Biochemist: How does a small binder cover a surface where greasy side chains lie among acids and bases, without stranding a charge? The target is a bacterial J domain-containing protein.

Target sequence: MLLAELEIFHSRSAQPTRRVALGQLVLPVEPAPGLGGVLLGAVVARHALDLASDDITGLRRLIIDIGAGRRVVQPRIRHRYQVDRHGLAVSTHRLIGEGEEMSFEFAERGGDLAQVLGAIYAVERLDQQHRSSIADVLIKALRWKGPIGPSMVAFLAGAQSSSLAALADPRAWALERLGFSDSETSPSSREVSRRYRQQMRSVHPDHGGDHEDASAAIRELAEARRILTKS

Starting minibinder: SLLEDVRALRRELRADPGASHTLEGIERAMALFIRFREEIPELFERALAKARREKAPTHAAEIVEAMVEVLERYRS

Co-folded model of the target and the binder:
Amino acid sequence: MLLAELEIFHSRSAQPTRRVALGQLVLPVEPAPGLGGVLLGAVVARHALDLASDDITGLRRLIIDIGAGRRVVQPRIRHRYQVDRHGLAVSTHRLIGEGEEMSFEFAERGGDLAQVLGAIYAVERLDQQHRSSIADVLIKALRWKGPIGPSMVAFLAGAQSSSLAALADPRAWALERLGFSDSETSPSSREVSRRYRQQMRSVHPDHGGDHEDASAAIRELAEARRILTKS
Amino acid sequence: SLLEDVRALRRELRADPGASHTLEGIERAMALFIRFREEIPELFERALAKARREKAPTHAAEIVEAMVEVLERYRS
Repeated sequence: MLLAELEIFHSRSAQPTRRVALGQLVLPVEPAPGLGGVLLGAVVARHALDLASDDITGLRRLIIDIGAGRRVVQPRIRHRYQVDRHGLAVSTHRLIGEGEEMSFEFAERGGDLAQVLGAIYAVERLDQQHRSSIADVLIKALRWKGPIGPSMVAFLAGAQSSSLAALADPRAWALERLGFSDSETSPSSREVSRRYRQQMRSVHPDHGGDHEDASAAIRELAEARRILTKS
Repeated sequence: SLLEDVRALRRELRADPGASHTLEGIERAMALFIRFREEIPELFERALAKARREKAPTHAAEIVEAMVEVLERYRS
């Protein structure tokens, strides 16, 4: 199931440029970072790895400026009809969901700088209210050195579970994780803290049991509390 | 028809805005988006390019509203 998509038009490999244009965008980022923010972060993490340090410095500045809502000067492809005449390449990146699991389909071709620039300029296509939080995700993605997968998603989105449900509807996930019923949609911070303490008391490693299961549960409870007390 | 199905989902999402931010809501909207691209690819490409939309759709209701706008413009 396709859940998010980023399409980037860019020059062919003969002469790399900073000129990109965005094609079709479907970026579910409400609430942020969402499935769309994770896709943009994944593209940056994948394609920034081999970029020169001078490029990384410039890209970081660009992300910060766009996240702050500053107007940036961007070289653009002048006309959409010139795509065919100039022989522009198209790179398409997708987030695919199957049940609770996600995977990424990255473009097979295209220079790394063009892909990172496309992901960054996609932030400019979001409402101002989302730009800052997505920009923060892209800054994190510039530093990611690990594999593209669940660990990266947790690093970018802050969720201890990398499930699609936690990304798509983190508030509903957090309410369920802390044991609130379907009718308890707006608990107070005091009630959230009470449920957190109740759940923490029940999360103990069995004597001689798997310590990592308890640690994951503790991290999920902490994340659920954070989501509900920050909104 | 595609237009009828997209309009039906729009009615559901307008009646229940919370559904626009659920995984199910996003999946339903994206299924129609893929169907639109596959069934009418030339309209999909031309209409979106001509519209020069500055804002990306960010939840199921916006995805559906964008599709209705294009499909109704092409209606007889």

Structural biologist: Every verdict on binding comes from a predicted interface, so structures and outcomes are computed, not measured.

Biochemist: The first mutant changes binder Arg37 to Gln and Ala56 to Leu. Arg37 forms a salt bridge with target Glu5, while Ala56, in a loop, touches target Leu25 and hydrogen-bonds to target Arg125, backbone to backbone. Can I order it without risking binding?

Structural biologist: No, predicted binding drops, so the starting design remains our baseline. No reliable pose emerges. Leucine may crowd the loop, but the two effects cannot be separated.

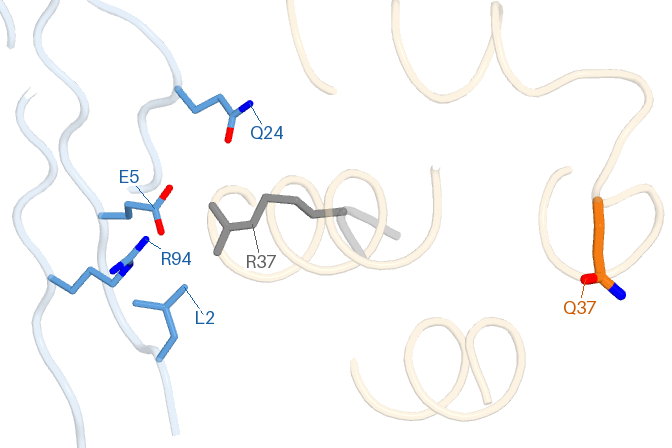
Arg37 to Gln is overlaid on the baseline pose near target Glu5 and Arg94, with the old side chain gray, the new orange and target residues blue. Here and below, any dashes link polar atoms that lie close in one sampled model; only those that persist from model to model count as bonds in the text.

Biochemist: Take Glu27 to Lys with Ala51 to Ser. Glu27, in helix 3, rests against target Met1, and loop residue Ala51 has no steady partner. Would the binder lose grip?

Structural biologist: No, its predicted grip tightens greatly, and both substitutions enter the baseline. Lys27 still touches target Met1 and Ser51 finds no steady partner, so the contacts leave the gain unexplained.

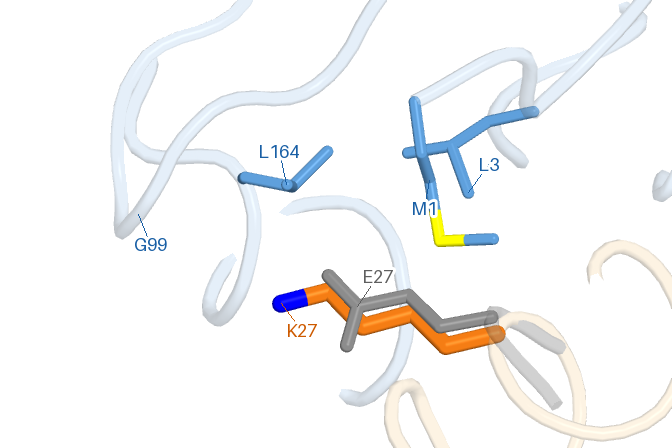
Glu27 to Lys is shown near target Met1 and Leu3.

Biochemist: His21, in helix 2, lies against target Glu30, and neighbouring Thr22 grazes target Asp169. Is binding enhanced by His21 to Tyr with Thr22 to Trp?

Structural biologist: No, it is predicted to be greatly diminished, and the binder's placement becomes uncertain. Two larger aromatics may be too bulky here.

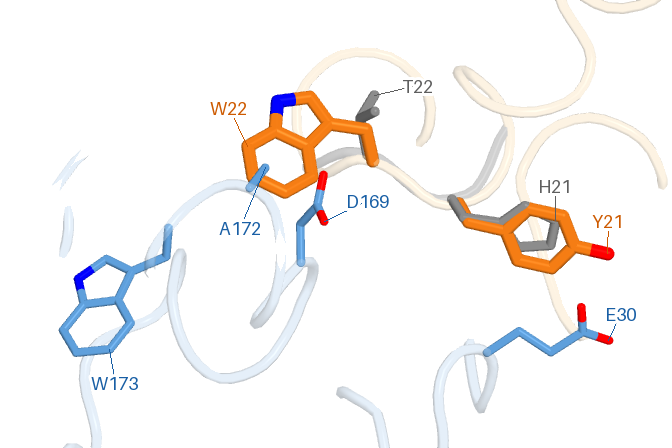
His21 to Tyr and Thr22 to Trp are overlaid on the baseline pose near target Glu30 and Asp169.

Biochemist: Is Met30 to Glu with Glu54 to Gln bad news? Met30, in helix 3, nestles against target Leu2, Leu3 and Val26, while loop residue Glu54 brushes target Arg125.

Structural biologist: Yes, very bad news in the prediction, with no dependable pose. I suspect the cost of stripping water from a carboxylate in a hydrophobic patch, though Gln54 could contribute.

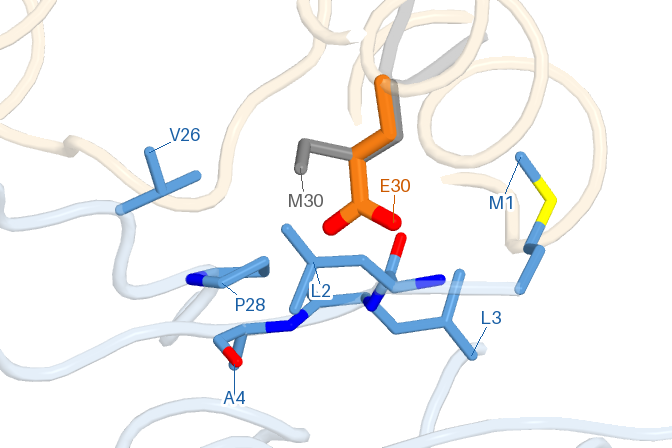
Met30 to Glu is overlaid on the baseline pose among target Leu2, Leu3 and Val26.

Biochemist: Arg37 pairs with target Glu5, and the loop's Pro57 makes a backbone hydrogen bond with target Leu27. Is Arg37 to Asn with Pro57 to Met better, worse or the same?

Structural biologist: Far worse, as computed, and without a trustworthy pose. Proline restricts the backbone, so replacing it may loosen the loop, while asparagine also gives up the charge.

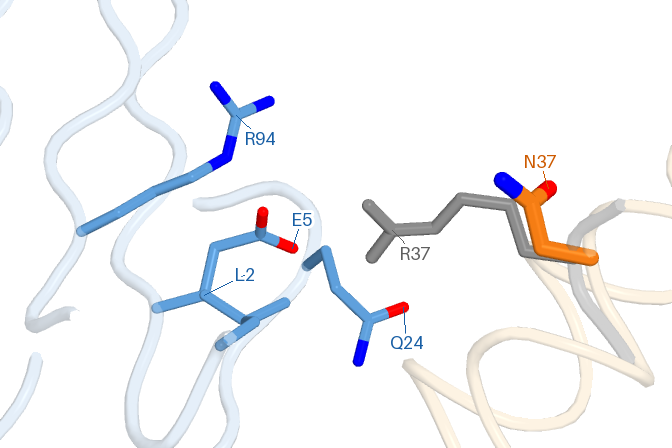
Arg37 to Asn is overlaid on the baseline pose near target Glu5 and Arg94.

Biochemist: Leu48, in helix 4, touches target Gly23 and Gln24, and the loop's His59 touches target Glu30. Is Leu48 to Arg with His59 to Asn favourable or unfavourable?

Structural biologist: Favourable in the prediction, so both join the baseline. Arg48 forms a salt bridge with target Glu7 and a backbone hydrogen bond to target Arg85, while Asn59 hydrogen-bonds to target Glu30. Either polar match could explain the gain.

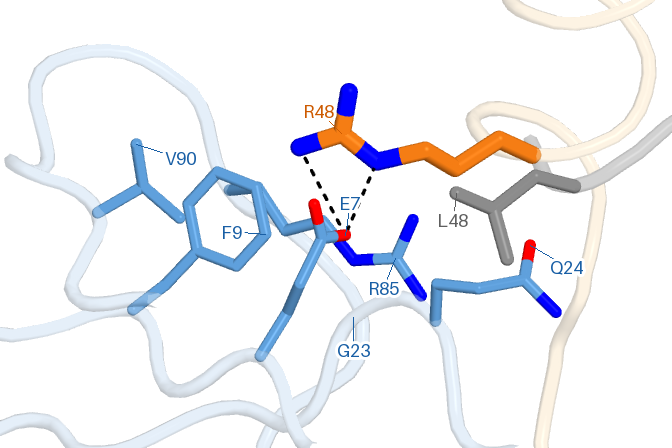
Leu48 to Arg is shown near target Glu7 and Arg85.

Biochemist: In the loop, Arg53 leans on target Tyr81, and Ala56 on target Leu25 and Arg125. Can I safely order Arg53 to Pro with Ala56 to Asp?

Structural biologist: No, expected binding falls steeply, and no convincing pose remains. Proline might distort the loop, or aspartate might fit poorly beside the target's leucine.

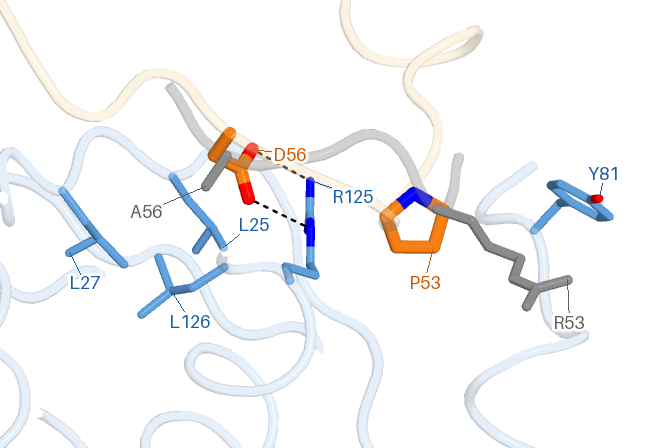
Arg53 to Pro and Ala56 to Asp are shown near target Leu25, Tyr81 and Arg125.

Biochemist: Would Arg37 to Gln with Ala49 to Trp loosen the grip? Arg37 still pairs with target Glu5, and Ala49, in helix 4, skims target Arg85.

Structural biologist: No, the modelled grip stays about the same, and the baseline stands. Gln37 loses the salt bridge, while Trp49 meets target Phe9. These may cancel, or the bridge may be worth little with the positive target Arg94 nearby.

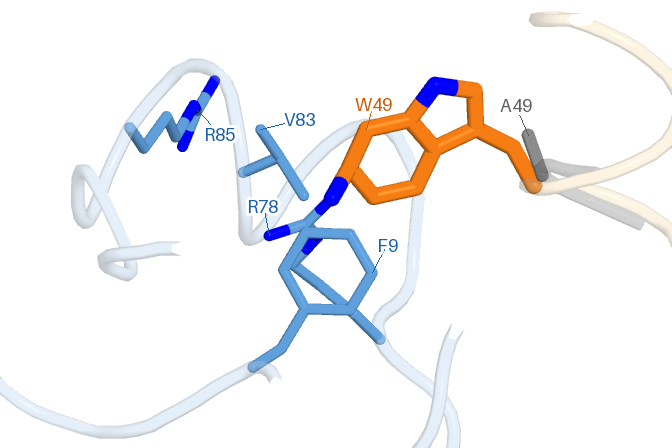
Ala49 to Trp is shown near target Phe9 and Arg85.

Biochemist: Leu23, in helix 3, contacts target Leu164 and Ala168, and Glu54 has a backbone hydrogen bond to target Arg125. Does Leu23 to Val with Glu54 to Ile enhance binding?

Structural biologist: No, predicted binding is much diminished. Ile54 keeps that bond, but Val23 no longer reaches target Ala168. Poorer packing is plausible, although losing the charge at 54 may also matter.

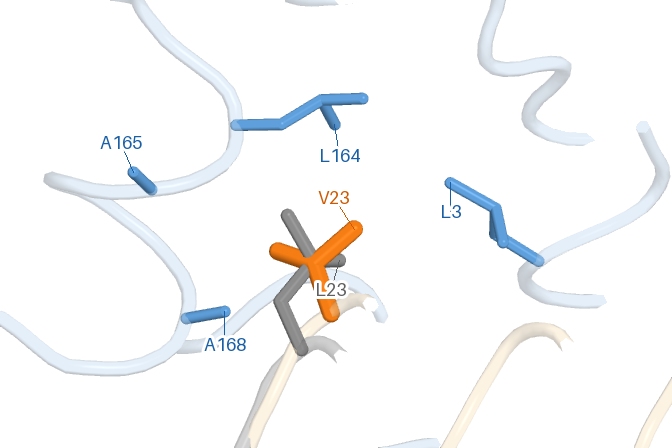
Leu23 to Val is shown near target Leu164 and Ala168.

Biochemist: Arg48 pairs with target Glu7, and the loop's Arg52 touches target Val83. Is Arg48 to Leu with Arg52 to Phe bad news?

Structural biologist: Neither good nor bad, as predicted, so neither is kept. Leu48 has no steady contact, but Phe52 meets target Val26 and bonds backbone to backbone with target Leu25. A rearranged loop may offset the lost salt bridge.

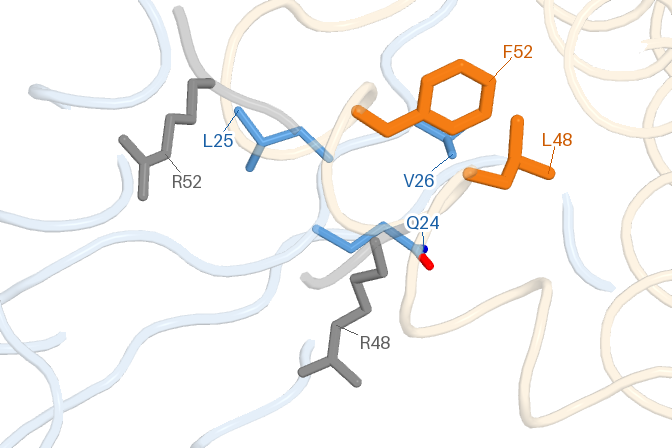
Arg48 to Leu and Arg52 to Phe are shown near target Leu25 and Val26, with the old binder overlaid on the new pose.

Biochemist: How does Lys27 to Leu with Arg48 to Thr compare with the baseline, where Lys27 touches target Met1 and Arg48 engages target Glu7 and Arg85?

Structural biologist: It is predicted to be far worse, with no credible placement. Removing both positive charges may weaken attraction to the target's acidic groups.

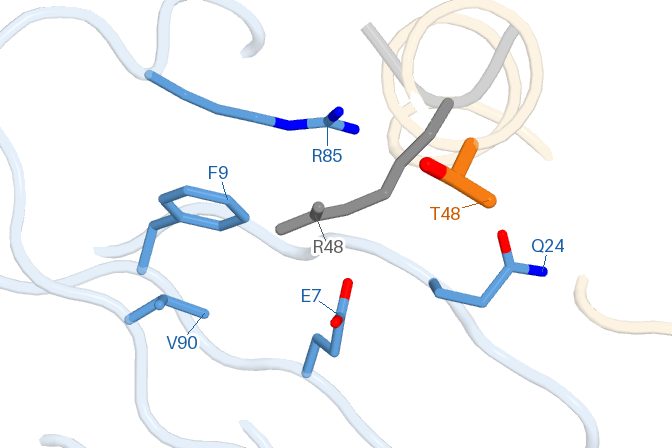
Arg48 to Thr is overlaid on the baseline pose near target Glu7 and Arg85.

Biochemist: Leu23 sits against target Leu164 and Ala168, while the loop's Lys55 just reaches target Arg125 and Asp127. Is Leu23 to Lys with Lys55 to Tyr favourable?

Structural biologist: Strongly unfavourable, as computed. Lys23 gains a salt bridge with target Glu100 but leaves target Leu164, and Tyr55 lies along target Arg125, Leu126 and Asp127. The added contacts may not repay the loss of leucine's hydrophobic fit.

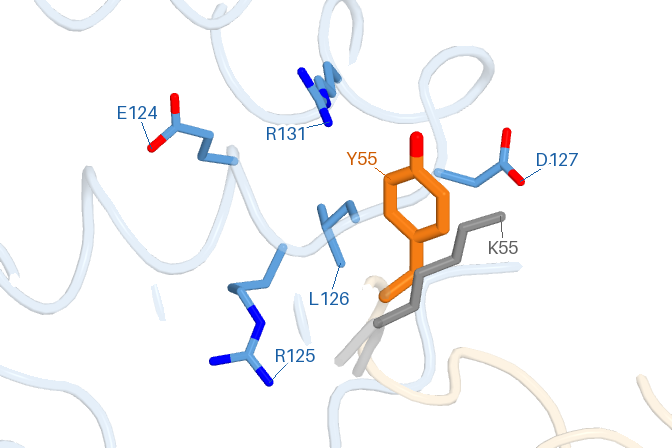
Lys55 to Tyr is shown near target Arg125, Leu126 and Asp127.

Biochemist: His21 hydrogen-bonds to target Glu30, and Arg53 rests on target Tyr81. Can I order His21 to Val with Arg53 to Gly without losing binding?

Structural biologist: Yes, binding is predicted to improve, and both enter the baseline. Val21 still touches target Glu30, and Gly53 makes a backbone hydrogen bond to target Arg125. Glycine's flexibility may permit that bond, though neither substitution is isolated.

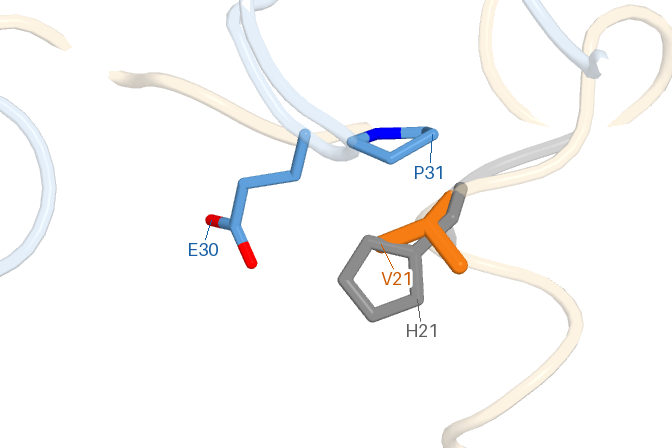
His21 to Val is shown near target Glu30 and Pro31.

Biochemist: Would Arg37 to Lys with Thr58 to Ile cost grip? Arg37 pairs with target Glu5, and the loop's Thr58 hydrogen-bonds to target Val29 and Glu30.

Structural biologist: Yes, the modelled grip loosens. Lys37 keeps the salt bridge and Ile58 the backbone bond to target Val29, but the bond to target Glu30 disappears. The missing hydroxyl may be responsible.

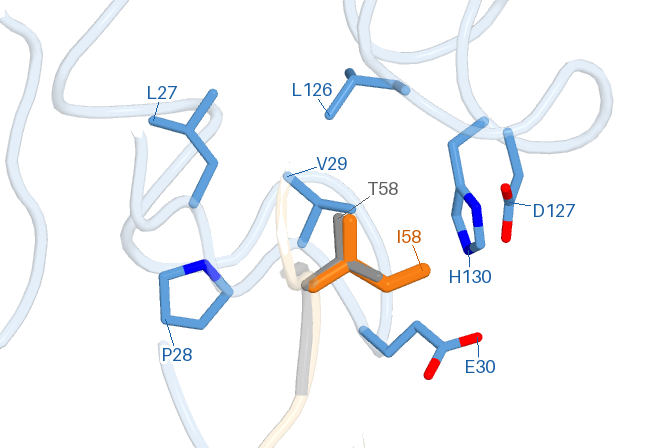
Thr58 to Ile is shown near target Val29 and Glu30.

Biochemist: Thr22 grazes target Asp169, and Ser51 now has a backbone hydrogen bond to target Arg85. Is binding enhanced by Thr22 to Ser with Ser51 to Val?

Structural biologist: No, predicted binding is diminished. Ser22 keeps its light contact, but Val51 loses the bond, perhaps because its branched side chain shifts the loop.

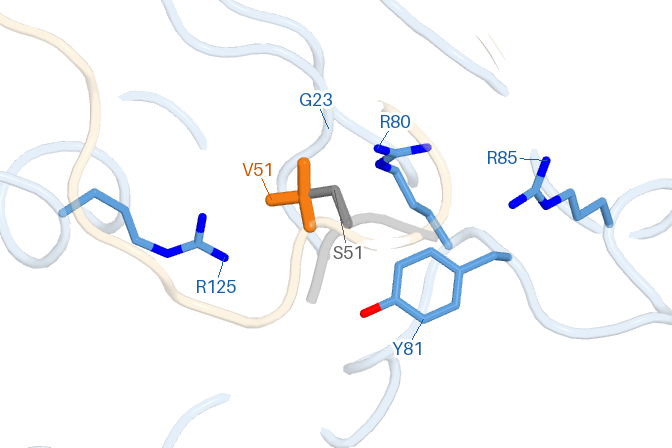
Ser51 to Val is shown near target Tyr81, Arg85 and Arg125.

Biochemist: Is Ala31 to Val with Ser51 to Met bad news? Ala31, in helix 3, brushes target Met1, and Ser51 bonds to target Arg85.

Structural biologist: Neither good nor bad in the prediction, so the baseline stays. Val31 remains peripheral, while Met51 trades the bond for packing against target Gln24, which may compensate.

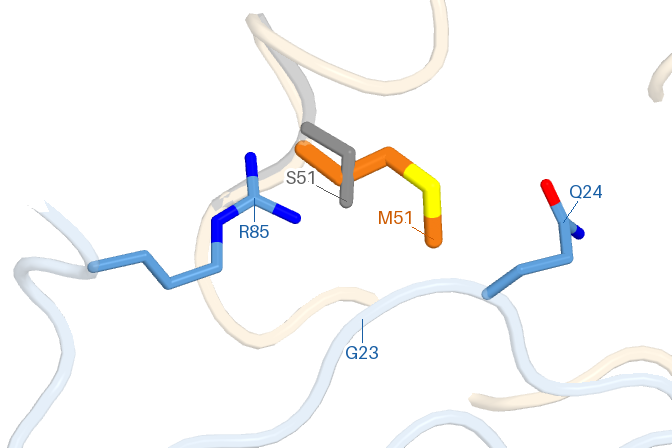
Ser51 to Met is shown near target Gln24 and Arg85.

Biochemist: Asn59 hydrogen-bonds to target Glu30, while Glu62, in helix 5, sits near the like charges of target Glu30 and Asp127. Is Asn59 to Val with Glu62 to Lys better, worse or the same?

Structural biologist: Far worse, by prediction, with no reliable pose. Losing asparagine's hydrogen bond may outweigh any relief of repulsion, or lysine may itself be disruptive.

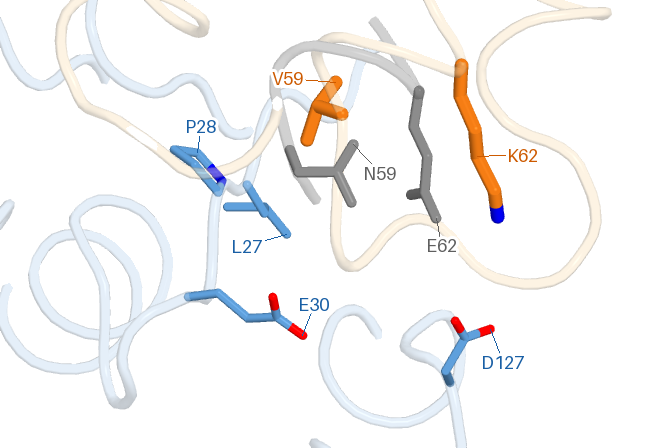
Asn59 to Val and Glu62 to Lys are shown near target Glu30 and Asp127.

Biochemist: Which design comes out best overall?

Structural biologist: The one carrying His21 to Val, Glu27 to Lys, Leu48 to Arg, Ala51 to Ser, Arg53 to Gly and His59 to Asn. It is predicted to bind far better than the start, with a confidently modelled interface.

Final sequence: SLLEDVRALRRELRADPGASVTLEGIKRAMALFIRFREEIPELFERARAKSRGEKAPTNAAEIVEAMVEVLERYRS

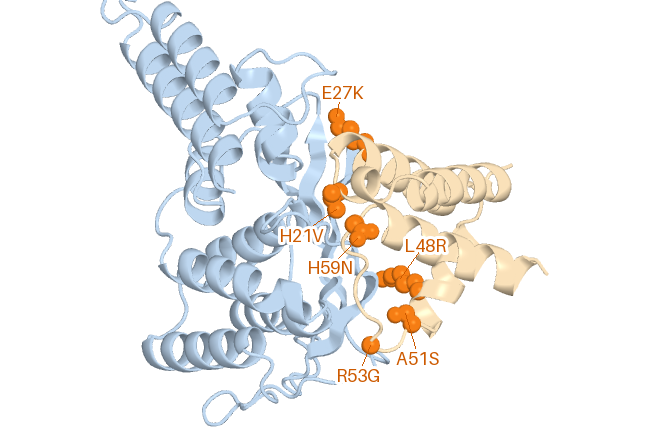
The final complex shows the target in pale blue and the binder in pale orange, with side chains that differ from the start as orange spheres.

Biochemist: What does this target want from a binder?

Structural biologist: The predictions favour a hydrophobic face on helix 3. Binder Leu23 covers target Leu164 and Ala168, while binder Ile26, Met30, Phe33 and Ile34 cover the patch around target Leu2, Val26 and Pro28. They also favour a loop whose backbone bonds to target Arg85, Arg125, Leu27 and Val29, with small binder residues at 53 and 56 and proline at 57. Polar partners complete the fit: binder Thr58 and Asn59 for target Glu30, and binder Arg48 for target Glu7. Lysine at binder position 27 looks worth keeping, although its contacts do not say why.

Because the substitutions come in pairs, these preferences are inferences, and the salt bridges from binder positions 37 and 48 each appear dispensable when other contacts form. The predictions argue against charge at binder positions 23 and 30, a shorter side chain at 23, large aromatics at 21 and 22 together, bulk or charge at 56, and hydrophobic replacements at 58 and 59.